# Side-chain replacements in a minibinder against TsaE

The target was the tRNA threonylcarbamoyladenosine biosynthesis protein TsaE from the Patescibacteria group.

Target sequence: MKIISRSLAETEKFAQDFVAKLIPKKDEATLVALSGELGSGKTTFVQCVARTLGVQENITSPTFVIMKKFSIFNFQFSNLYHLDAYRLERGEELAKLGLEEIVAEPRNLIFLEWPENVKNVLPKDIPKISFEFIDENTRKIVL

Starting binder sequence: GKKLSKKEVEKRLKKLKEAYRKEFDNFFDSPKTEKLIEEIEDFMDDLAEAAGSDEFLELKKEIIELVEKKDEKVLAIVYNIFGIAVVRFLNAQ

Structure prediction before any mutation:
Amino acid sequence: MKIISRSLAETEKFAQDFVAKLIPKKDEATLVALSGELGSGKTTFVQCVARTLGVQENITSPTFVIMKKFSIFNFQFSNLYHLDAYRLERGEELAKLGLEEIVAEPRNLIFLEWPENVKNVLPKDIPKISFEFIDENTRKIVL
Amino acid sequence: GKKLSKKEVEKRLKKLKEAYRKEFDNFFDSPKTEKLIEEIEDFMDDLAEAAGSDEFLELKKEIIELVEKKDEKVLAIVYNIFGIAVVRFLNAQ
Repeated sequence: MKIISRSLAETEKFAQDFVAKLIPKKDEATLVALSGELGSGKTTFVQCVARTLGVQENITSPTFVIMKKFSIFNFQFSNLYHLDAYRLERGEELAKLGLEEIVAEPRNLIFLEWPENVKNVLPKDIPKISFEFIDENTRKIVL
Repeated sequence: GKKLSKKEVEKRLKKLKEAYRKEFDNFFDSPKTEKLIEEIEDFMDDLAEAAGSDEFLELKKEIIELVEKKDEKVLAIVYNIFGIAVVRFLNAQ
């Protein structure tokens, strides 16, 4: 499915619809891979999801700290994790941060930027959203 | 309209979340699930009254339509929509 977002409001609407349709797994976290070049809208989408889930602070990509955790308002998920593997060459640093335990918890909702850098530690068959910069106000979003 | 404090909304939401988690593996038609849905509907009415806005009544209508489908996957969507409504209410305060 392809969506063209022409404003922050359209990306927020998409994020709300995405969150509304999330169904948790019984025995593991929900991990969503976000791919696309710098400035393509990945972090903006995470901001929109986080706002939908009641996170009040501004969210920036955790490029240097790799992982940030937020408590959220949702019946099925308790925590939102924002991960950024941009600087990683392999998944061992995520493993040192406890990725296995985080992925094993069904109440965790996880968004991972730059998943291609850490494929060796990711679960099988994770959903992927691809982002493409078109112009200042326009992004292409592919599910 | 009726006033709901942020603390009271958060307390009621926490209680409903705990009740929901106890029933997570139950079929949609259980008497406990029906009671929980009724509590959500009542909560939506209280939010609408306090906000003075038809938005929450429209979200309640979506929840009722989804509940009538009696599908376990739809129940998860119902709870997601309700959570979104609570966040919208709190952000508007």

All structures and binding effects described here were predicted by computation, and none is an experimental result.

## The binder's fourth helix

The first mutant, L90I with N91H, scored below the starting design, which remained the parent. The replacements put a β-branched side chain and an imidazole near the end of the fourth helix. Neither design could be placed reliably on the target, so no contacts explained the difference.

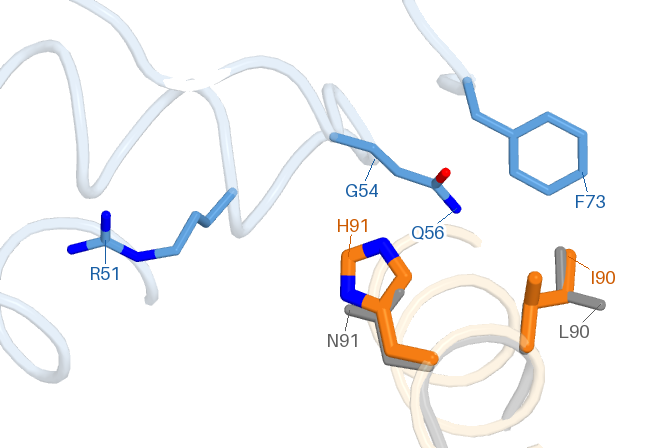
Binder L90I and N91H are shown with target R51, G54, Q56 and F73, with old side chains in gray, new ones in orange and target residues in blue. Throughout, dashed lines are the polar contacts of just the one model drawn; only those that persist from model to model count as bonds in the text.

A76N, Y79V and F82V together were predicted to diminish binding. They exchanged two aromatic rings for valines and added an amide in the same helix. Asparagine and valine are relatively poor helix formers, which may have contributed, but the binding mode was again undefined.

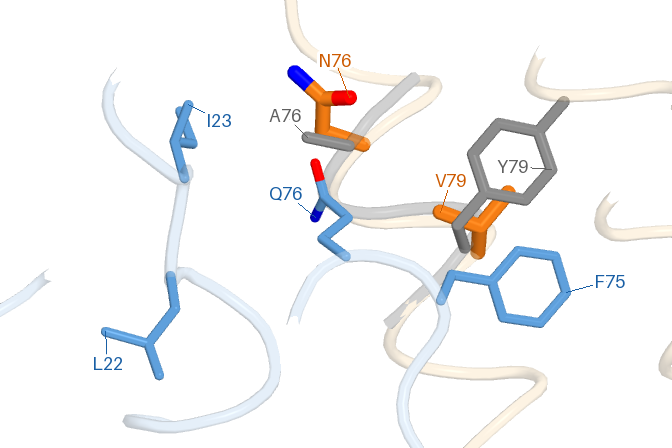
Binder A76N and Y79V are shown with target L22, I23, F75 and Q76.

With E10A, Y79L and L90M, the modelled interface improved greatly, and this mutant became the parent. A defined complex emerged in which binder L79 rested against target F75, while A10 in the first helix and M90 in the fourth made no persistent contact. Leucine favors helices and offers a nonpolar surface to a phenyl ring, so it was a plausible contributor, although the three replacements were never separated.

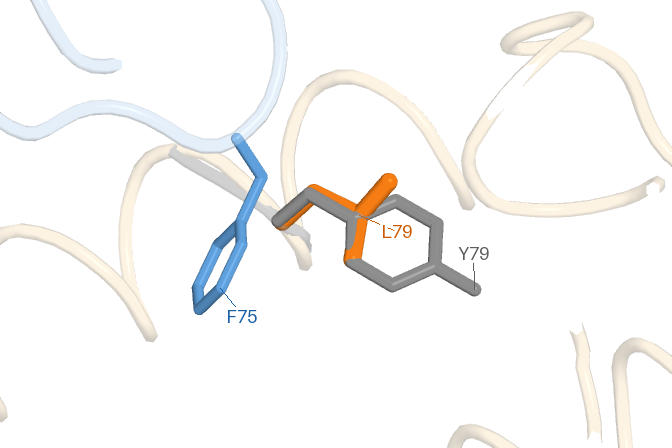
Binder Y79L is shown with target F75.

## Around the target's F73–Q76 loop

The mutant carrying L13V, K73E and N80D scored far below the new parent and lost its defined placement. In the parent, binder L13 in the first helix lay against target F73 and F75, and binder K73 in the fourth leaned on target I23. Binder N80 sat against target A20 and hydrogen bonded to the backbone of V19, A20 and L22, as well as to N74 and Q76. Aspartate lacks the amide hydrogens that can be donated to backbone carbonyls, so it probably could not sustain this network. The shorter valine may also have covered the aromatic rings less well.

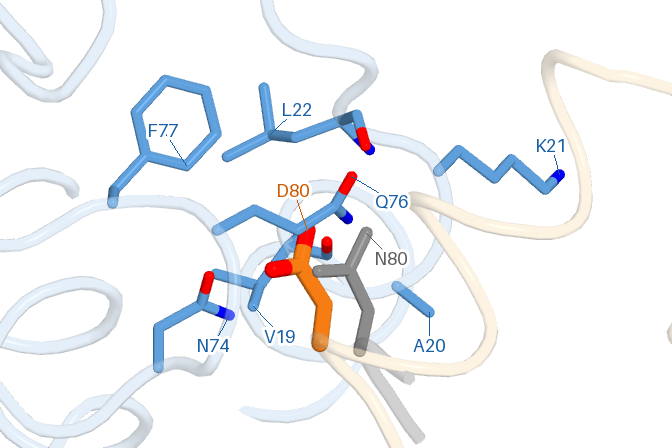
Binder N80D, laid onto the parent's pose, is shown with target V19, A20, K21, L22, N74, Q76 and F77.

F27H, G83P and V86P were predicted to diminish binding sharply, leaving no reliable complex. Binder F27, in a loop, had contacted target P24, F75 and Q76. In the fourth helix, G83 had grazed target F73 and F75, and V86 had rested on F73. Proline cannot donate a helical backbone hydrogen bond, so two prolines probably distorted this helix, whatever the effect of the more polar ring at position 27.

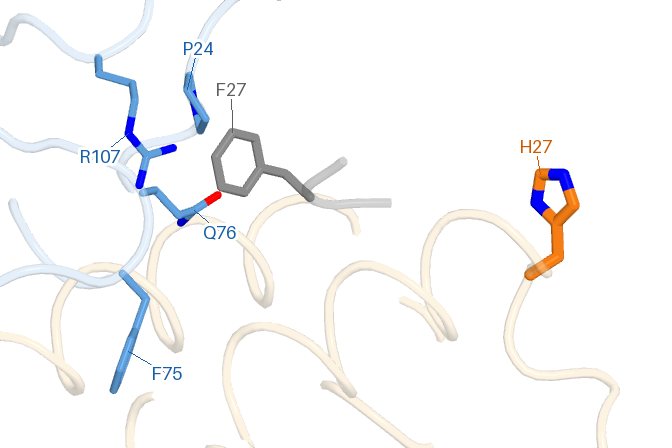
Binder F27H, laid onto the parent's pose, is shown with target P24, F75, Q76 and R107.

The modelled interface deteriorated greatly with L16V and K17Q, both in the first helix. Binder V16 reached target F75, which L16 had not steadily touched, and Q17 kept the lysine's contact with that ring. Binder I77 gained a contact with target I23, but binder F24 left target F75, and binder F27 left target P24 and Q76. The β-branched valine may have altered how the helix sat, although this mixture of gains and losses did not clearly explain so large a decline.

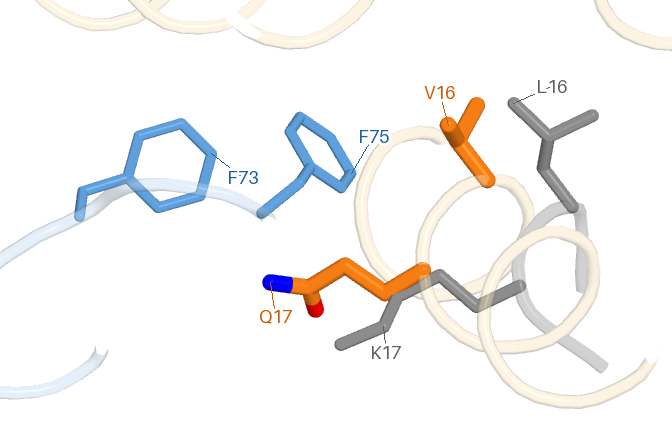
Binder K17Q and L16V are shown with target F73 and F75.

Combining F24H, F27L and I84V gave a mutant that scored far below the parent and had no dependable orientation. Binder F24, in the first helix, and F27 had both bordered target F75. Binder I84, in the fourth helix, had fitted against a second patch formed by target Q16, V19, A20 and T52. Each replacement reduced hydrophobic bulk, so both patches may have been less well covered.

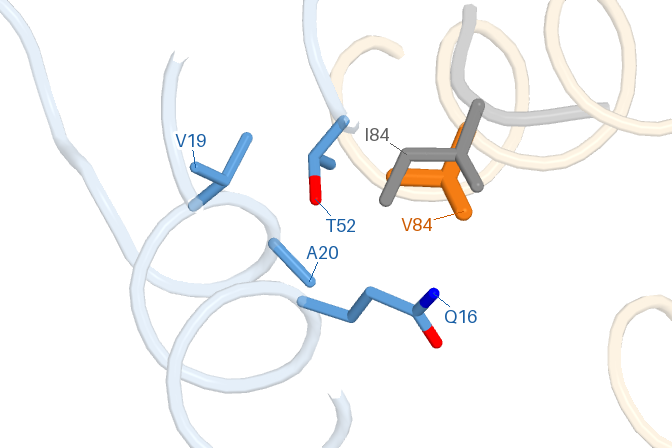
Binder I84V is shown with target Q16, V19, A20 and T52.

N80Q, V87T and R88T, all in the fourth helix, were predicted to diminish binding greatly, and the complex was no longer well defined. Glutamine retained the amide of binder N80 but added a methylene, which could have displaced it from its partners on the target backbone. T87 put a hydroxyl where valine had met target G54 and F73, and T88 was probably too short to reproduce the arginine's hydrogen bond to target Q16.

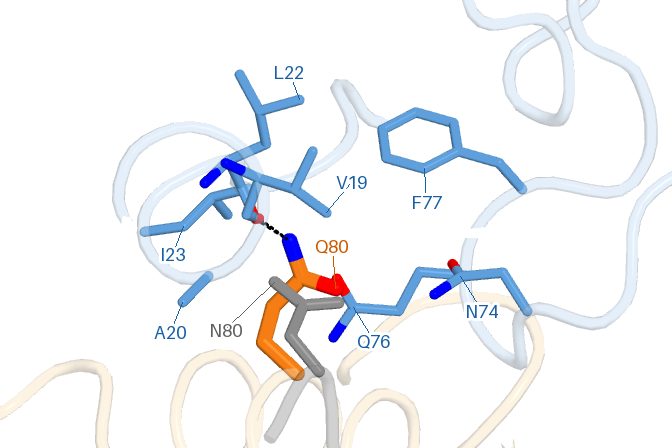
Binder N80Q is shown with target V19, A20, L22, I23, N74, Q76 and F77.

The I77T and F82M mutant also scored far below the parent, with its position on the target uncertain. Within the fourth helix, I77 had only brushed target A20 and I23, whereas F82 had lain against target F75. Exchanging a rigid ring for a flexible methionine may have loosened that contact, though the more polar threonine could have shared responsibility.

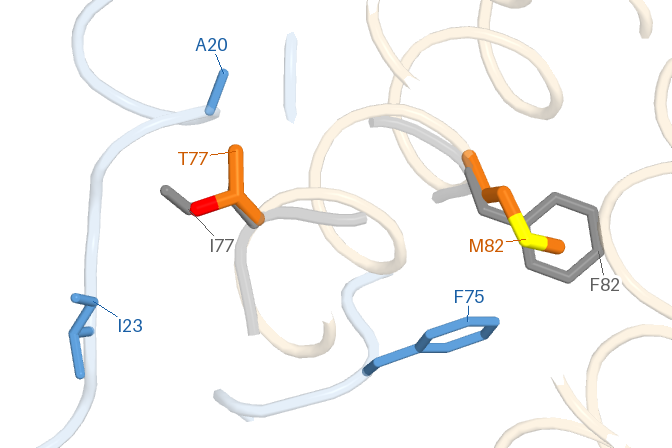
Binder I77T and F82M are shown with target A20, I23 and F75.

## The binder's third helix and loops

When G52E, E58K and F82L were introduced, the modelled interface deteriorated markedly and no clear binding mode remained. Binder G52 was a loop residue without a lasting target contact. Binder E58, in the third helix, had formed a salt bridge with target K13, so lysine there would have set like charges together. Leucine again removed the ring at position 82, consistent with a preference for an aromatic partner for target F75 without establishing one.

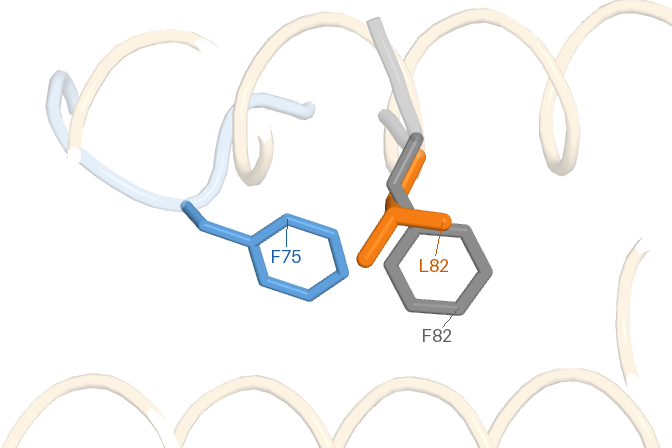
Binder F82L, laid onto the parent's pose, is shown with target F75.

F27Y with L79M scored below the parent, although the complex stayed defined. Binder M79 still touched target F75, but Y27 kept none of the phenylalanine's contacts with target P24, F75 and Q76. Binder F24 also left target F75, while binder Y20 came to lie against it and hydrogen bonded to target Q76. The added hydroxyl may have been hard to accommodate, and the new contacts apparently did not offset the losses.

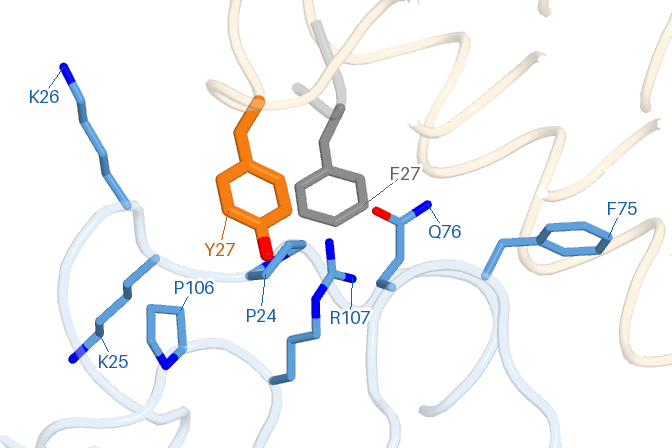
Binder F27Y is shown with target P24, K25, K26, F75, Q76, P106 and R107.

A mutant joining F27Y with E58K and I84V was predicted to diminish binding steeply and could not be positioned with confidence. It reversed the charge facing target K13 and trimmed the side chain against target Q16, V19, A20 and T52. Because F27Y had been compatible with a defined complex in the preceding mutant, the other two replacements were the likelier sources of the additional decline.

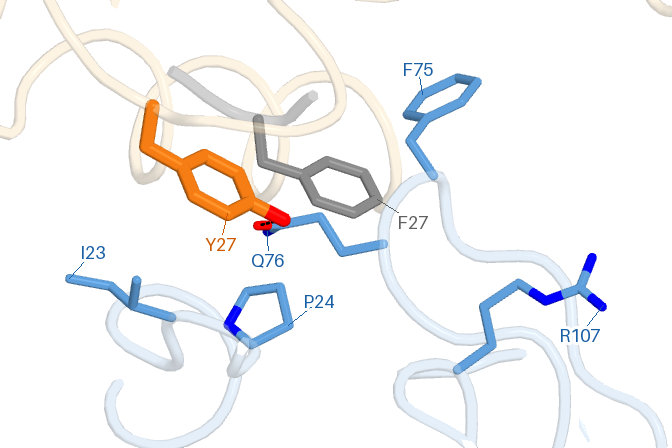
Binder F27Y is shown with target I23, P24, F75, Q76 and R107.

With E58W, E62Y and A76G, the modelled interface deteriorated severely and its geometry became uncertain. Both third-helix glutamates had formed salt bridges with target K13, although E62 also lay near the like charge of target D17. Neutral aromatic side chains would have removed the attraction along with that repulsion. Binder A76 had hydrogen bonded to target Q76 through its backbone, which glycine could also do, but glycine may have destabilized the fourth helix.

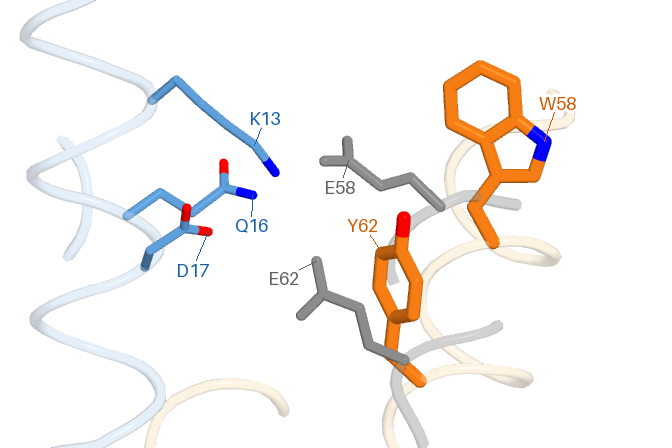
Binder E62Y and E58W, laid onto the parent's pose, are shown with target K13, Q16 and D17.

Pairing F27Y with N80Q produced a mutant that scored far below the parent and lacked a settled binding mode. The comparison with the milder F27Y and L79M mutant pointed toward N80Q, though it was not tested alone. The asparagine's hydrogen bonds to the backbone of target V19, A20 and L22 probably depended on its exact length.

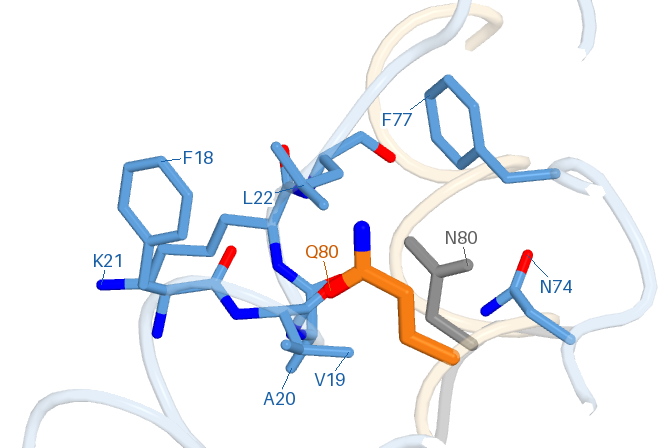
Binder N80Q, laid onto the parent's pose, is shown with target F18, V19, A20, K21, L22, N74 and F77.

## The binder's first and fourth helices

K17Q with I81K was predicted to boost binding greatly, and this mutant became the parent. The binder shifted on the target. Whereas K17 had touched only target F75, Q17 lay along F73, N74 and F75 and hydrogen bonded to the N74 backbone. Binder K81, like the isoleucine before it, only skimmed target A20. The first helix made further contacts: A10 met target F73, Y20 met target F75, and R21 hydrogen bonded to the backbone of target N74.

Binder F24 left target F75 and binder F27 left target P24 and Q76, just as in the L16V and K17Q mutant, so those losses were not decisive in themselves. That earlier mutant also showed that K17Q did not guarantee a gain. The neutral amide appeared to suit the target loop in the shifted arrangement, which I81K may have helped to bring about.

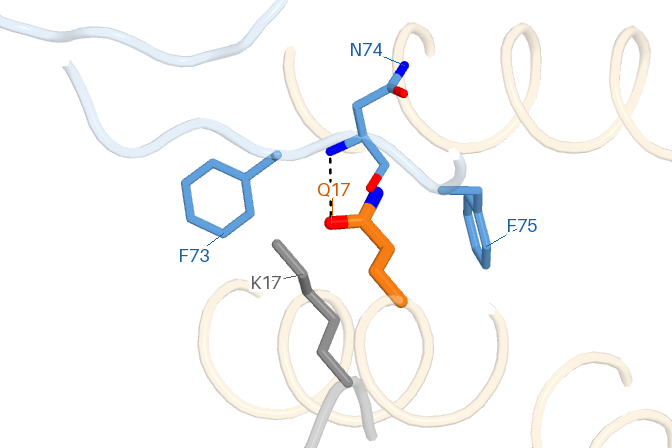
Binder K17Q is shown with target F73, N74 and F75, with the old binder laid onto the new pose.

The L79R and N91M mutant scored far below this parent. Binder R79 kept the contact with target F75 and added contact and a hydrogen bond with Q76. Binder M91 settled against target G54 and Q56, where asparagine had only brushed R51 and Q56. Elsewhere, binder V78 reached target F75, and binder R21 left target Q76 while gaining hydrogen bonds to the backbone of F75 and F77. However, the bond from binder Q17 to the target N74 backbone was lost, as was that from the binder A76 backbone to target Q76. A bulky charge beside target F75 may have disturbed these bonds, and the added contacts evidently did not compensate.

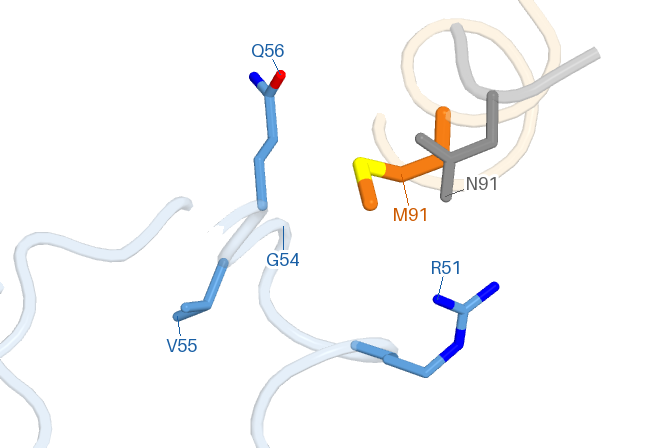
Binder N91M is shown with target R51, G54, V55 and Q56.

## The interface as a whole

The best design carried E10A, K17Q, Y79L, I81K and L90M. It scored far above the starting design, and its interface was predicted with confidence.

Final binder sequence: GKKLSKKEVAKRLKKLQEAYRKEFDNFFDSPKTEKLIEEIEDFMDDLAEAAGSDEFLELKKEIIELVEKKDEKVLAIVLNKFGIAVVRFMNAQ

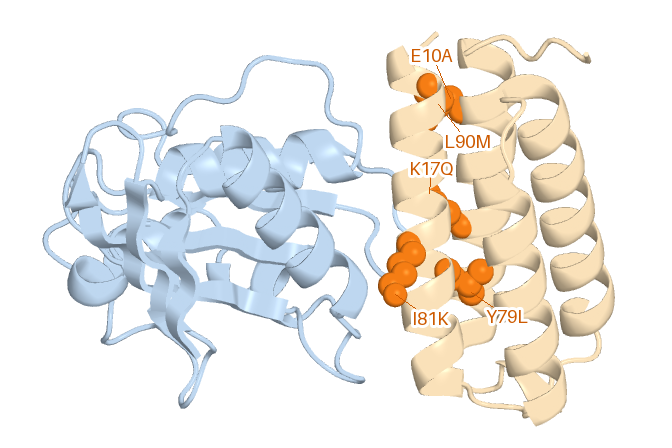
The whole final complex is shown with the target in pale blue, the binder in pale orange and side chains that differ from the start as orange spheres.

The predictions favored a binder that enclosed target F73 and F75 between its first and fourth helices, mostly with nonpolar surface. Binder A10, L13, K14, V87 and M90 covered F73, while L13, Y20, L79 and F82 covered F75. Binder I84 supplied a branched hydrophobic side chain to target Q16, A20 and T52, V87 extended to target L53 and G54, and binder F24 rested on target P24.

The favored polar groups were those that reached exposed target backbone. These were the short amide of binder N80, bonded to target A20 and L22 and also to Q76, and binder Q17 and R21, bonded to target N74. The backbone of binder A76 also hydrogen bonded to target Q76.

Because every mutant combined replacements, the cautions for single positions remained inferences. The predictions argued against changing the length or charge of binder N80, removing the ring at 82, shrinking 13 or 84, placing arginine at 79, and introducing proline or glycine into the fourth helix. They also disfavored removing the acidic side chains at 58 and 62, although their salt bridges to target K13 were not among the main contacts of the final design.